The target is a DUF2778 domain-containing protein from Enterobacterales, possibly one domain of it: MAHWTYRQSTGELFRDNKFIERGYSGVLTNKNNPDREQVRGMGPIPRGTWKIGSTGTGNGPLTITLIHIRGNSYARDMSTFRMHGEKRHGTPGFASAGCIIMGPRTRLLVSNDHGALLEVIR

The starting design is a 93-residue minibinder: QTPKEVKRIFILLWVLAEELYEKVPEDNPSYKKLAKLYDKMNKNDNKFLEIDDSNEEPFKEFVESIKKEMEKILKELGIDFEELLEEFREYIQ

The two are predicted to dock like this:
């Protein structure tokens, strides 16, 4: 089972230490800012251990639920965190209030690893 | 074509539609066709997730229609469909 890593500060996603894609998490000046991870609805997905959950369509094609396992989520995990794509009718770069935004090829690859861990790091 | 194979084809076309929708400029002659095709796929996403015996043939016909529309758009854009499909082989299980 693969091990995934997401770096908050760069938006980089790795699978078994192989670079996959640069996405983003968070809004405006909070986007990709580890020092803002505590800010509900604006900061990036908090550091810690997450699990790749089920794949659906809640935020467009190939929307992947992310399940908090360990670390300080600042109670932000009471809301659902997801990996999803850009908004169909939105400006690119403005699709996240904390969810991880990745392209569709990346989301397909992640969806194949249901149950794998995703480590969010600074 | 098995239900698994039809689902794989739909997923590939869906990924491709999203990528092209994000990259093709709004003033390109093919943009409106692409946007309409992507809309059609998004409106029918539940068929992708819940294929069973009762909807297999309608879904197969739908996917064939989507495939044909995408092939036309790719030709207009000058993109080789076979080369693009080779890029996706490792992504599908």
């Amino acid at each position: 089972m693969a091990h995934w890593t997401y770096r908050q500060s760069t938006g980089e996603l790795f699978r078994d230490n192989k670079f996959i894609e640069r996405g983003y998490s968070g809004v405006l000046t909070n986007k990709n800012n580890p020092d803002r991870e505590q800010v509900r609805g604006m900061g990036p997905i908090p550091r810690g251990t997450w699990k790749i959950g089920s794949t659906g369509t809640g935020n467009g094609p190939l929307t992947i639920t992310l399940i908090h396992i360990r670390g300080n989520s600042y109670a932000r995990d009471m809301s659902t965190f997801r990996m999803h794509g850009e908004k169909r009718h939105g400006t690119p770069g403005f699709a996240s209030a904390g969810c991880i935004i990745m392209g569709p090829r990346t989301r397909l690859l992640v969806s194949n690893d249901h149950g794998a861990l995703l480590e969010v790091i600074r | 074509q098995t239900p698994k194979e039809v689902k794989r084809i739909f997923i590939l076309l869906w990924v491709l539609a999203e990528e092209l929708y994000e990259k093709v400029p709004e003033d390109n002659p093919s943009y409106k066709k692409l946007a309409k095709l992507y809309d059609k796929m998004n409106k029918n996403d539940n068929k992708f997730l819940e294929i069973d015996d009762s909807n297999e043939e309608p879904f197969k016909e739908f996917v064939e229609s989507i495939k044909k529309e995408m092939e036309k758009i790719l030709k207009e854009l000058g993109i080789d469909f076979e080369e693009l499909l080779e890029e996706f082989r490792e992504y599908i299980q």

The target site combines a helical stretch (Pro104, Arg105, Arg107, Leu108, Leu109, Ser111, Asn112), strand residue Gly56 and loop residues Thr57, Pro61, Leu62, Arg88 and His89. The binder faces it with helices 1, 2 and 4. All structures and binding outcomes here are computed predictions, not measurements. Each design modifies the running best and is compared with it, and edits carry forward only where stated.

## Design 1

The binder receives tyrosine in place of Glu19 and leucine in place of Phe88. Both original residues lie against target Arg105, and Glu19 also forms a salt bridge with it and touches Pro104. Predicted affinity falls sharply, and no reliable complex emerges. Losing a charge partner and an aromatic neighbour together may leave Arg105 poorly accommodated.

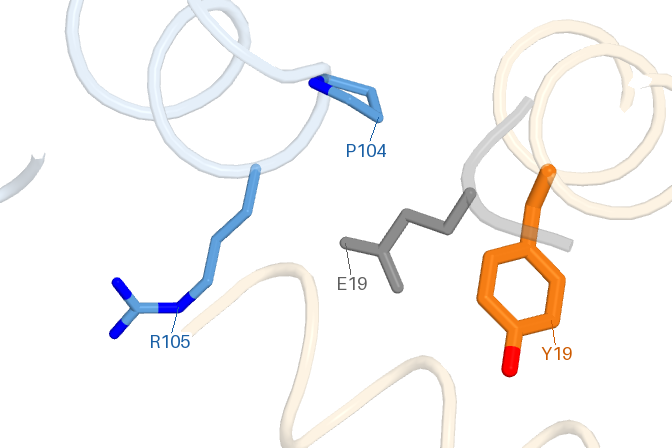
Tyrosine at binder position 19 near target Pro104 and Arg105, with the old side chain gray, the new one orange and target residues blue. These views use one predicted model apiece and draw its polar contacts as dashes; the discussion ignores those that don't recur across predictions.

## Design 2

The edit is alanine in place of Val15, a helix 1 residue resting on target Pro104 and Arg105. The modelled interaction is essentially unchanged. Ala15 meets target Pro61 and Leu62 instead, and gains and losses elsewhere appear to balance.

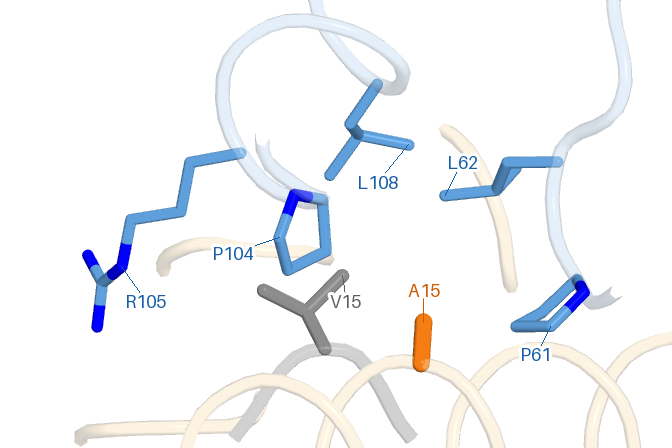
Alanine at position 15, with target Pro61, Leu62, Pro104, Arg105 and Leu108.

## Design 3

Helix 1 takes lysine in place of Glu18 and arginine in place of Glu19, which pair with target Arg107 and Arg105, respectively, and both touch Pro104. Predicted affinity drops steeply, leaving the binder's placement uncertain. Two attractions have probably become repulsions.

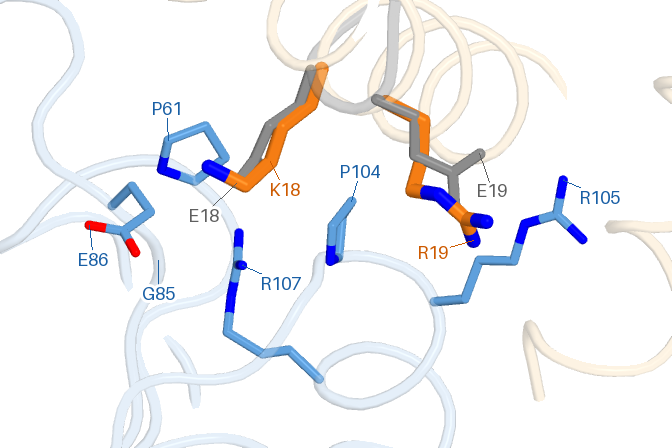
Lys18 and Arg19, laid onto the earlier pose, near target Pro104, Arg105 and Arg107.

## Design 4

Helix 2 carries phenylalanine in place of Leu49, which only grazes target Thr57. Predicted affinity holds level. The ring reaches target Gly56 and Thr57, but covering this small, partly polar patch seems to add little.

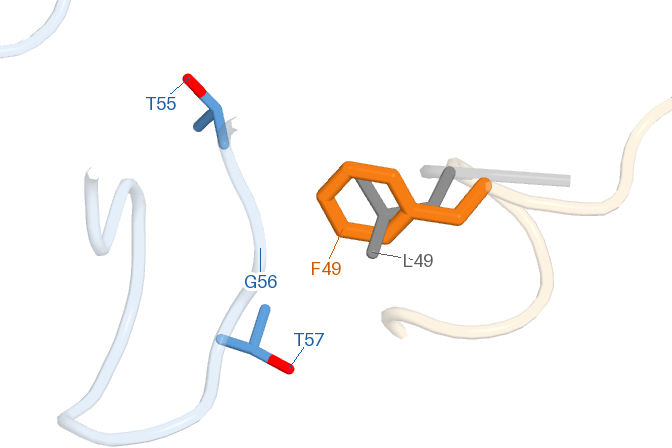
Phenylalanine at position 49, with target Thr55, Gly56 and Thr57.

## Design 5

This design has glutamate in place of Trp14, tryptophan in place of Tyr21, threonine in place of Glu22 and serine in place of Asp45. On the target, Trp14 contacts Pro61, Tyr21 lies along Arg88 and hydrogen-bonds to its backbone, Glu22 brushes Glu86, and Asp45 meets Thr57.

The modelled interaction stays about as strong. Glu14, Trp21 and Ser45 keep the same neighbours, while Thr22 has no stable partner. Hydrogen bonds to target Arg88 from binder positions 21 and 35 disappear, suggesting that they are dispensable in this combination.

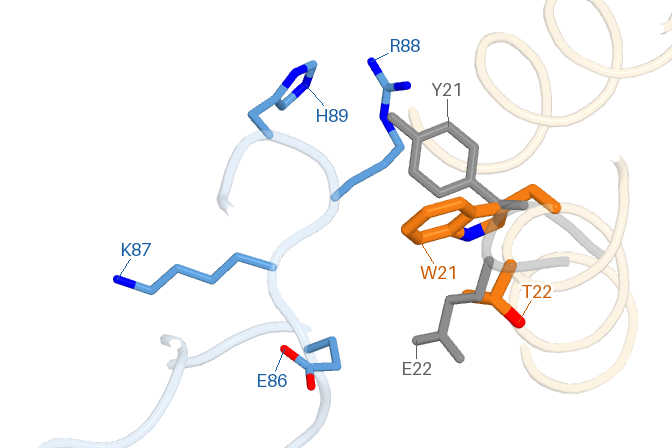
Trp21 and Thr22, with target Glu86, Lys87, Arg88 and His89.

## Design 6

The edits are methionine in place of Ile11, asparagine in place of Glu18, leucine in place of Glu22 and asparagine in place of Asp45. Ile11 contacts target Leu108, Glu18 pairs with Arg107, Glu22 skims Glu86, and Asp45 touches Thr57. The modelled interaction becomes much weaker, with no dependable pose. Neutral Asn18 cannot form the salt bridge, one plausible cause among four edits.

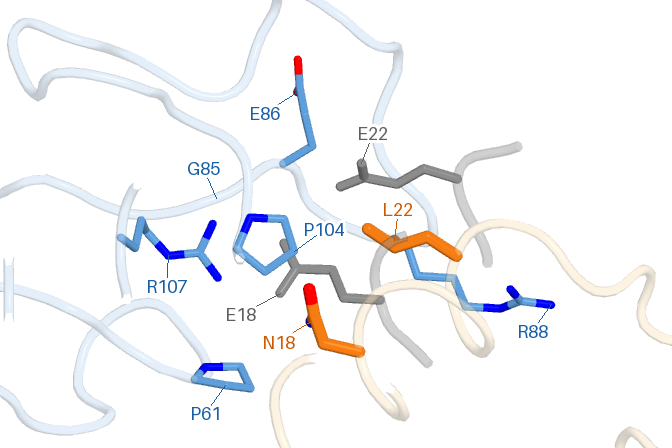
Asn18 and Leu22, with target residues including Glu86, Pro104 and Arg107.

## Design 7

Helix 4 receives aspartate in place of Glu87 and tryptophan in place of Phe88, which respectively form a salt bridge with and lie against target Arg105. Predicted affinity falls. Trp88 retains its contact, but Asp87 hardly reaches the arginine, so the shorter acid may be responsible.

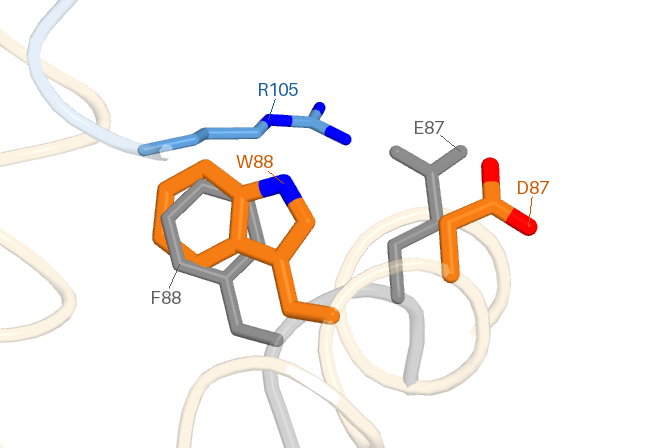
Asp87 and Trp88 beside target Arg105.

## Design 8

Here the binder has aspartate in place of Glu18, the partner of target Arg107, and tryptophan in place of Ile92, which just reaches target Leu108. A large fall in predicted affinity follows, without a credible binding mode. Aspartate keeps the charge but may be too short, and the bulky tryptophan could also interfere.

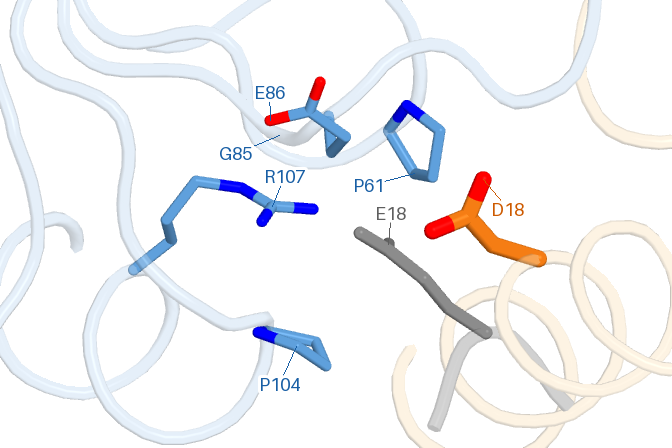
Aspartate at position 18, with target Pro61, Pro104 and Arg107 among its surroundings.

## Design 9

This design puts tryptophan in place of Glu18, which contacts target Pro104 and Arg107, and glycine in place of Tyr38, which contacts target Pro61 and Arg88. The modelled interaction weakens greatly, and the pose is unresolved. The edits remove an acid and a packing ring, and glycine may also destabilize helix 2.

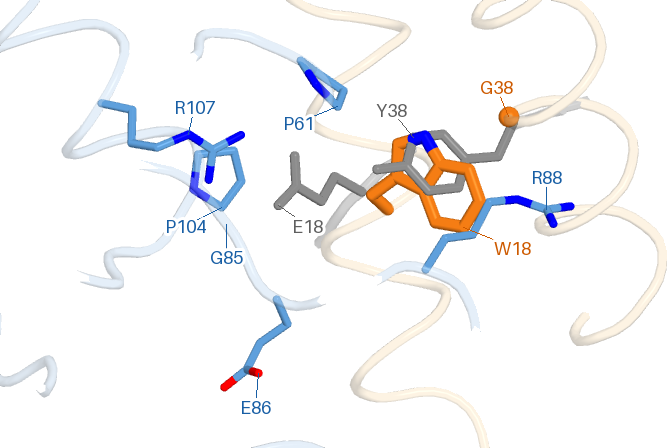
Trp18 and Gly38, laid onto the earlier pose, near target Pro61, Arg88, Pro104 and Arg107.

## Design 10

The edit is isoleucine in place of Leu12, a helix 1 residue with no persistent target contact. Predicted affinity rises, and Ile12 enters the running best. It has no stable partner either, although binder Trp14 now reaches target Thr57. A packing adjustment is possible, but Trp14 makes that contact in designs 2 and 4 without a gain, so the contacts leave this result unexplained.

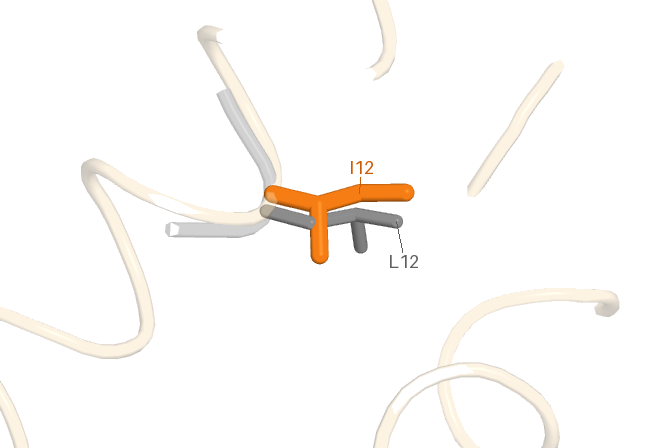
Isoleucine at position 12, with no target residue close enough to draw.

## Design 11

The binder takes aspartate in place of Glu18, opposite target Arg107, and asparagine in place of Tyr38, against target Pro61 and Arg88. Predicted affinity is far lower, and no convincing complex forms. Either the shortened acid or the loss of a ring over the proline could account for this.

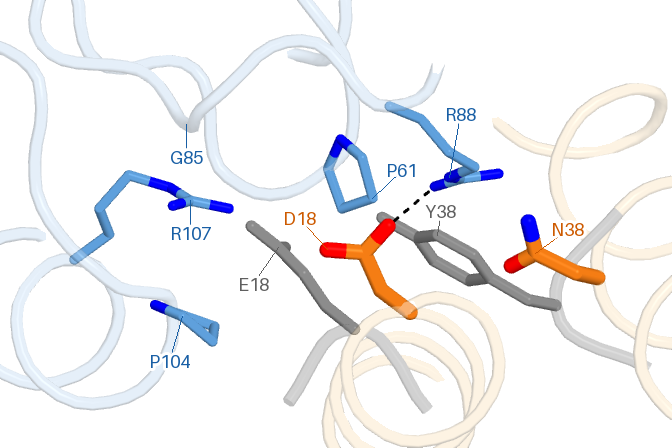
Asp18 and Asn38, with target Pro61, Gly85, Arg88, Pro104 and Arg107.

## Design 12

Aspartate in place of Glu18, the partner of target Arg107, now accompanies leucine in place of Tyr91. That helix 4 tyrosine covers target Arg105, Leu108 and Leu109, and its backbone hydrogen-bonds to Asn112. The modelled interaction gets much weaker, with no trustworthy pose. Leucine offers less surface, but a third steep loss involving Asp18 suggests that length matters at position 18.

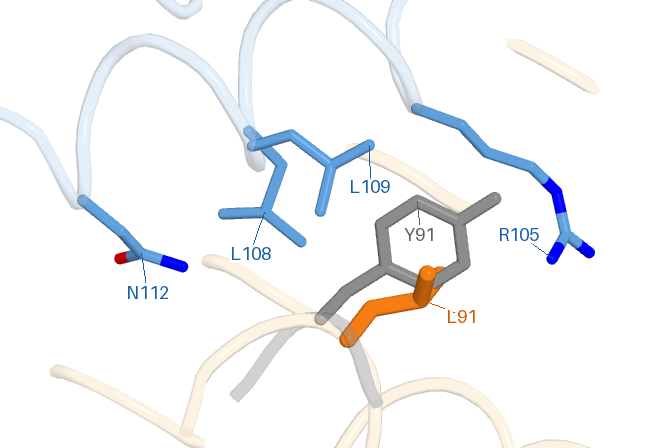
Leucine at position 91, with target Arg105, Leu108, Leu109 and Asn112.

## Design 13

Helix 4 carries tryptophan in place of Leu84, which lies at the fringe of target Arg105. Predicted affinity declines. Trp84 gets no firmer hold, and although binder Phe88 gains target Leu108, binder Val15, Tyr91 and Gln93 lose contacts with Arg105, Leu108 and Asn112, respectively. The added bulk probably shifts the neighbouring packing.

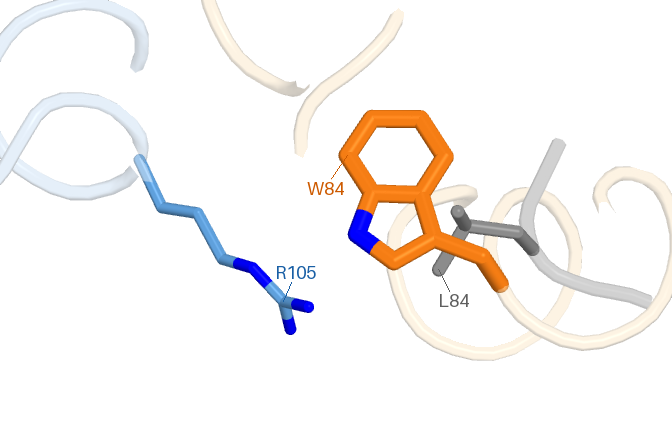
Tryptophan at position 84 near target Arg105.

## Design 14

The edits are phenylalanine in place of Tyr21, which lies along target Arg88 and bonds to its backbone, and asparagine in place of Asp45, which touches target Thr57. Predicted affinity falls steeply. Phe21 still meets Arg88, but the hydrogen bonds from binder positions 21 and 35 vanish, and Asn45 scarcely reaches Thr57. Design 5 tolerates losing those same bonds, so they are unlikely to be the whole explanation.

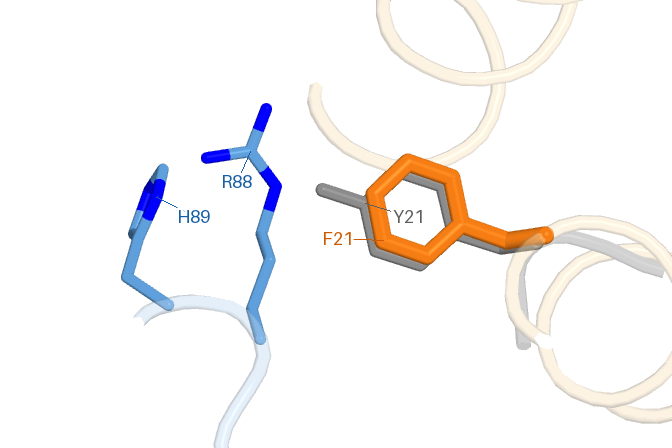
Phenylalanine at position 21, with target Arg88 and His89.

## Design 15

This design combines asparagine in place of Val15, phenylalanine in place of Glu18, phenylalanine in place of Tyr38 and tyrosine in place of Phe88. On the target, Val15 touches Pro104 and Arg105, Glu18 pairs with Arg107, Tyr38 meets Pro61 and Arg88, and Phe88 rests on Arg105. The modelled interaction is far weaker, and the binder has no well-defined placement. The missing Glu18 is again a suspect, as is a polar amide beside target Pro104.

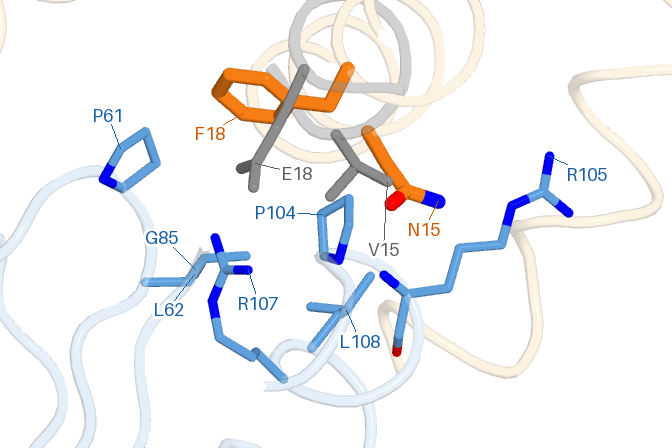
Asn15 and Phe18, laid onto the earlier pose, near target Pro104, Arg105, Arg107 and Leu108.

## Design 16

The binder receives methionine in place of Glu22, which grazes target Glu86, and phenylalanine in place of Tyr38, which contacts target Pro61 and Arg88. The modelled interaction gets stronger, and both edits join the running best. Met22 settles against Glu86, while Phe38 keeps both neighbours without a hydroxyl. Relief of repulsion between acids may contribute, though neither edit is tested alone.

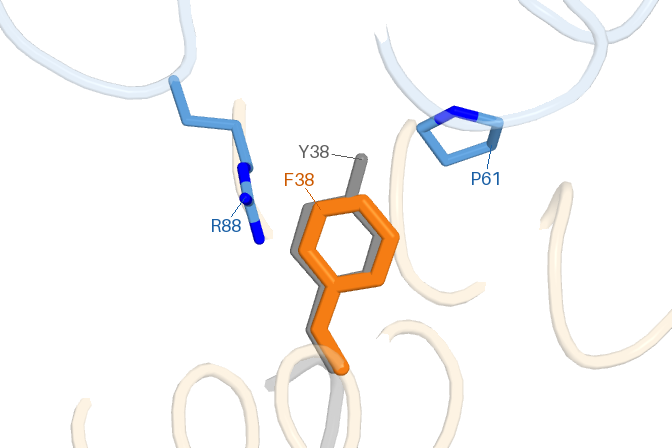
Phenylalanine at position 38, with target Pro61 and Arg88.

## Design 17

Helix 2 has methionine in place of Asn42, which lightly touches target Pro61 and Arg88. Predicted affinity drops markedly. Met42 lies against target Gly60 and Pro61, and may crowd that loop in this setting, although the contacts show no clear cause.

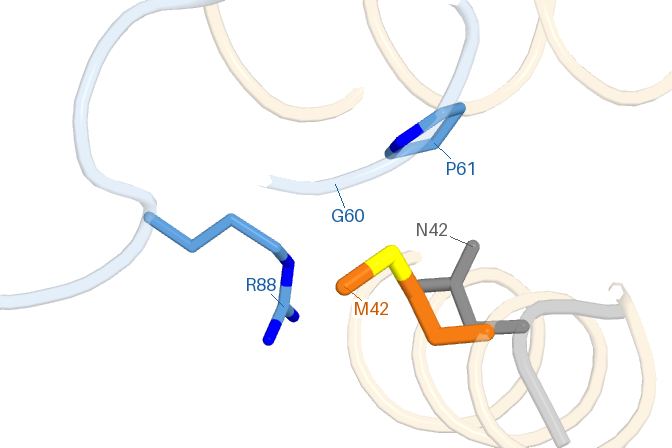
Methionine at position 42, with target Gly60, Pro61 and Arg88.

## Design 18

The edit is aspartate in place of Met22, which rests on target Glu86. The modelled interaction gets weaker. Asp22 makes no lasting contact, probably because it is short and shares the glutamate's charge.

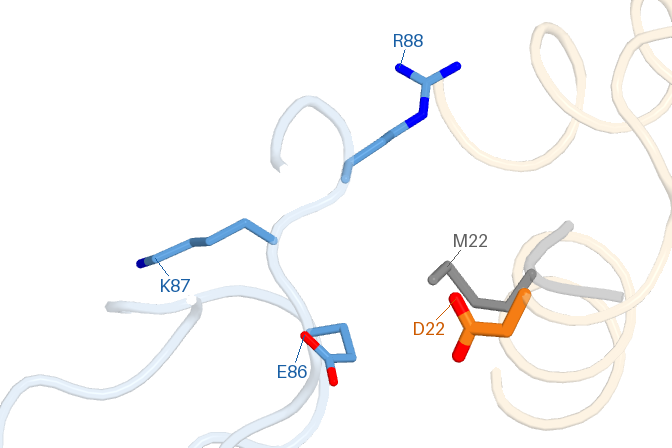
Aspartate at position 22, with target Glu86, Lys87 and Arg88.

## Design 19

The edits are asparagine in place of Ile11, arginine in place of Tyr21, aspartate in place of Met22 and methionine in place of Asn42. On the target, Ile11 contacts Leu108, Tyr21 lies along Arg88 and hydrogen-bonds to its backbone and to His89, Met22 touches Glu86, and Asn42 brushes Pro61 and Arg88.

Predicted affinity rises, and all four edits are kept. Asn11 meets target Leu62, Met42 now lies on Thr57, Arg21 sits against Arg88 despite their like charges, and Asp22 remains unpartnered. Binder Ile12 and Trp14 gain target Leu108 and Leu62, respectively, while the salt bridge to target Arg88 passes from binder Asp39 to Glu26. Since Asp22 and Met42 each lower predicted affinity alone, the gain probably reflects a rearranged interface and cannot be assigned to one edit.

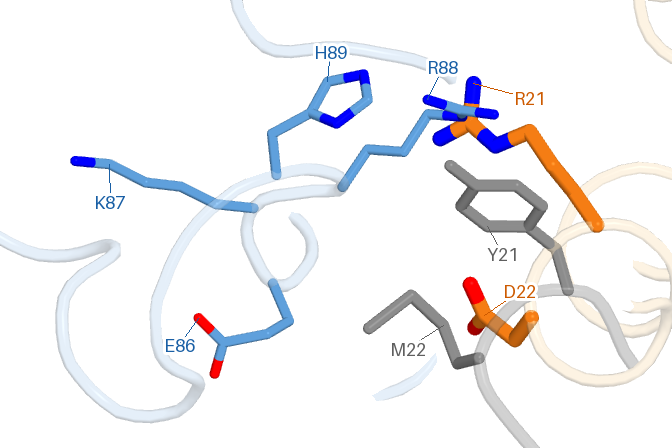
Arg21 and Asp22, with target Glu86, Lys87, Arg88 and His89.

## What the target favors

Design 19 is the overall best, with a confidently modelled interface and far higher predicted affinity than the start. It carries Asn11, Ile12, Arg21, Asp22, Phe38 and Met42: QTPKEVKRIFNILWVLAEELRDKVPEDNPSYKKLAKLFDKMMKNDNKFLEIDDSNEEPFKEFVESIKKEMEKILKELGIDFEELLEEFREYIQ

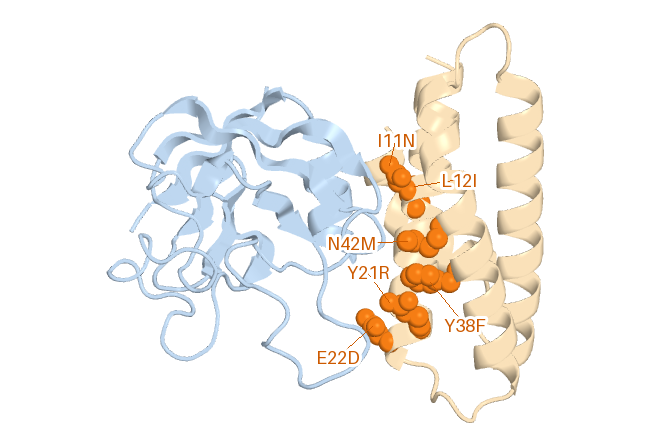
The final complex, with the target pale blue, the binder pale orange and side chains that differ from the start as orange spheres.

The predictions favor long acidic side chains facing the target's helical arginines: binder Glu18 for Arg107, and Glu19 and Glu87 for Arg105. The case is strongest for Glu18, since every design replacing it loses a reliable pose, although each includes other edits.

Around these salt bridges, the best model uses nonpolar and aromatic surfaces. Binder Ile12, Val15, Phe88 and Tyr91 together cover target Pro104, Arg105, Leu108 and Leu109, while Trp14 and Phe38 lie on the loop around Pro61. Target Arg88 accepts varied partners, here binder Arg21, Glu26 and Tyr31.

The predictions argue against shortening, neutralizing or reversing the three glutamates, putting tryptophan at binder position 84, or giving up the ring at position 38. Asp22 and Met42 are favored only as part of their combination with Asn11 and Arg21, and should not be transferred singly.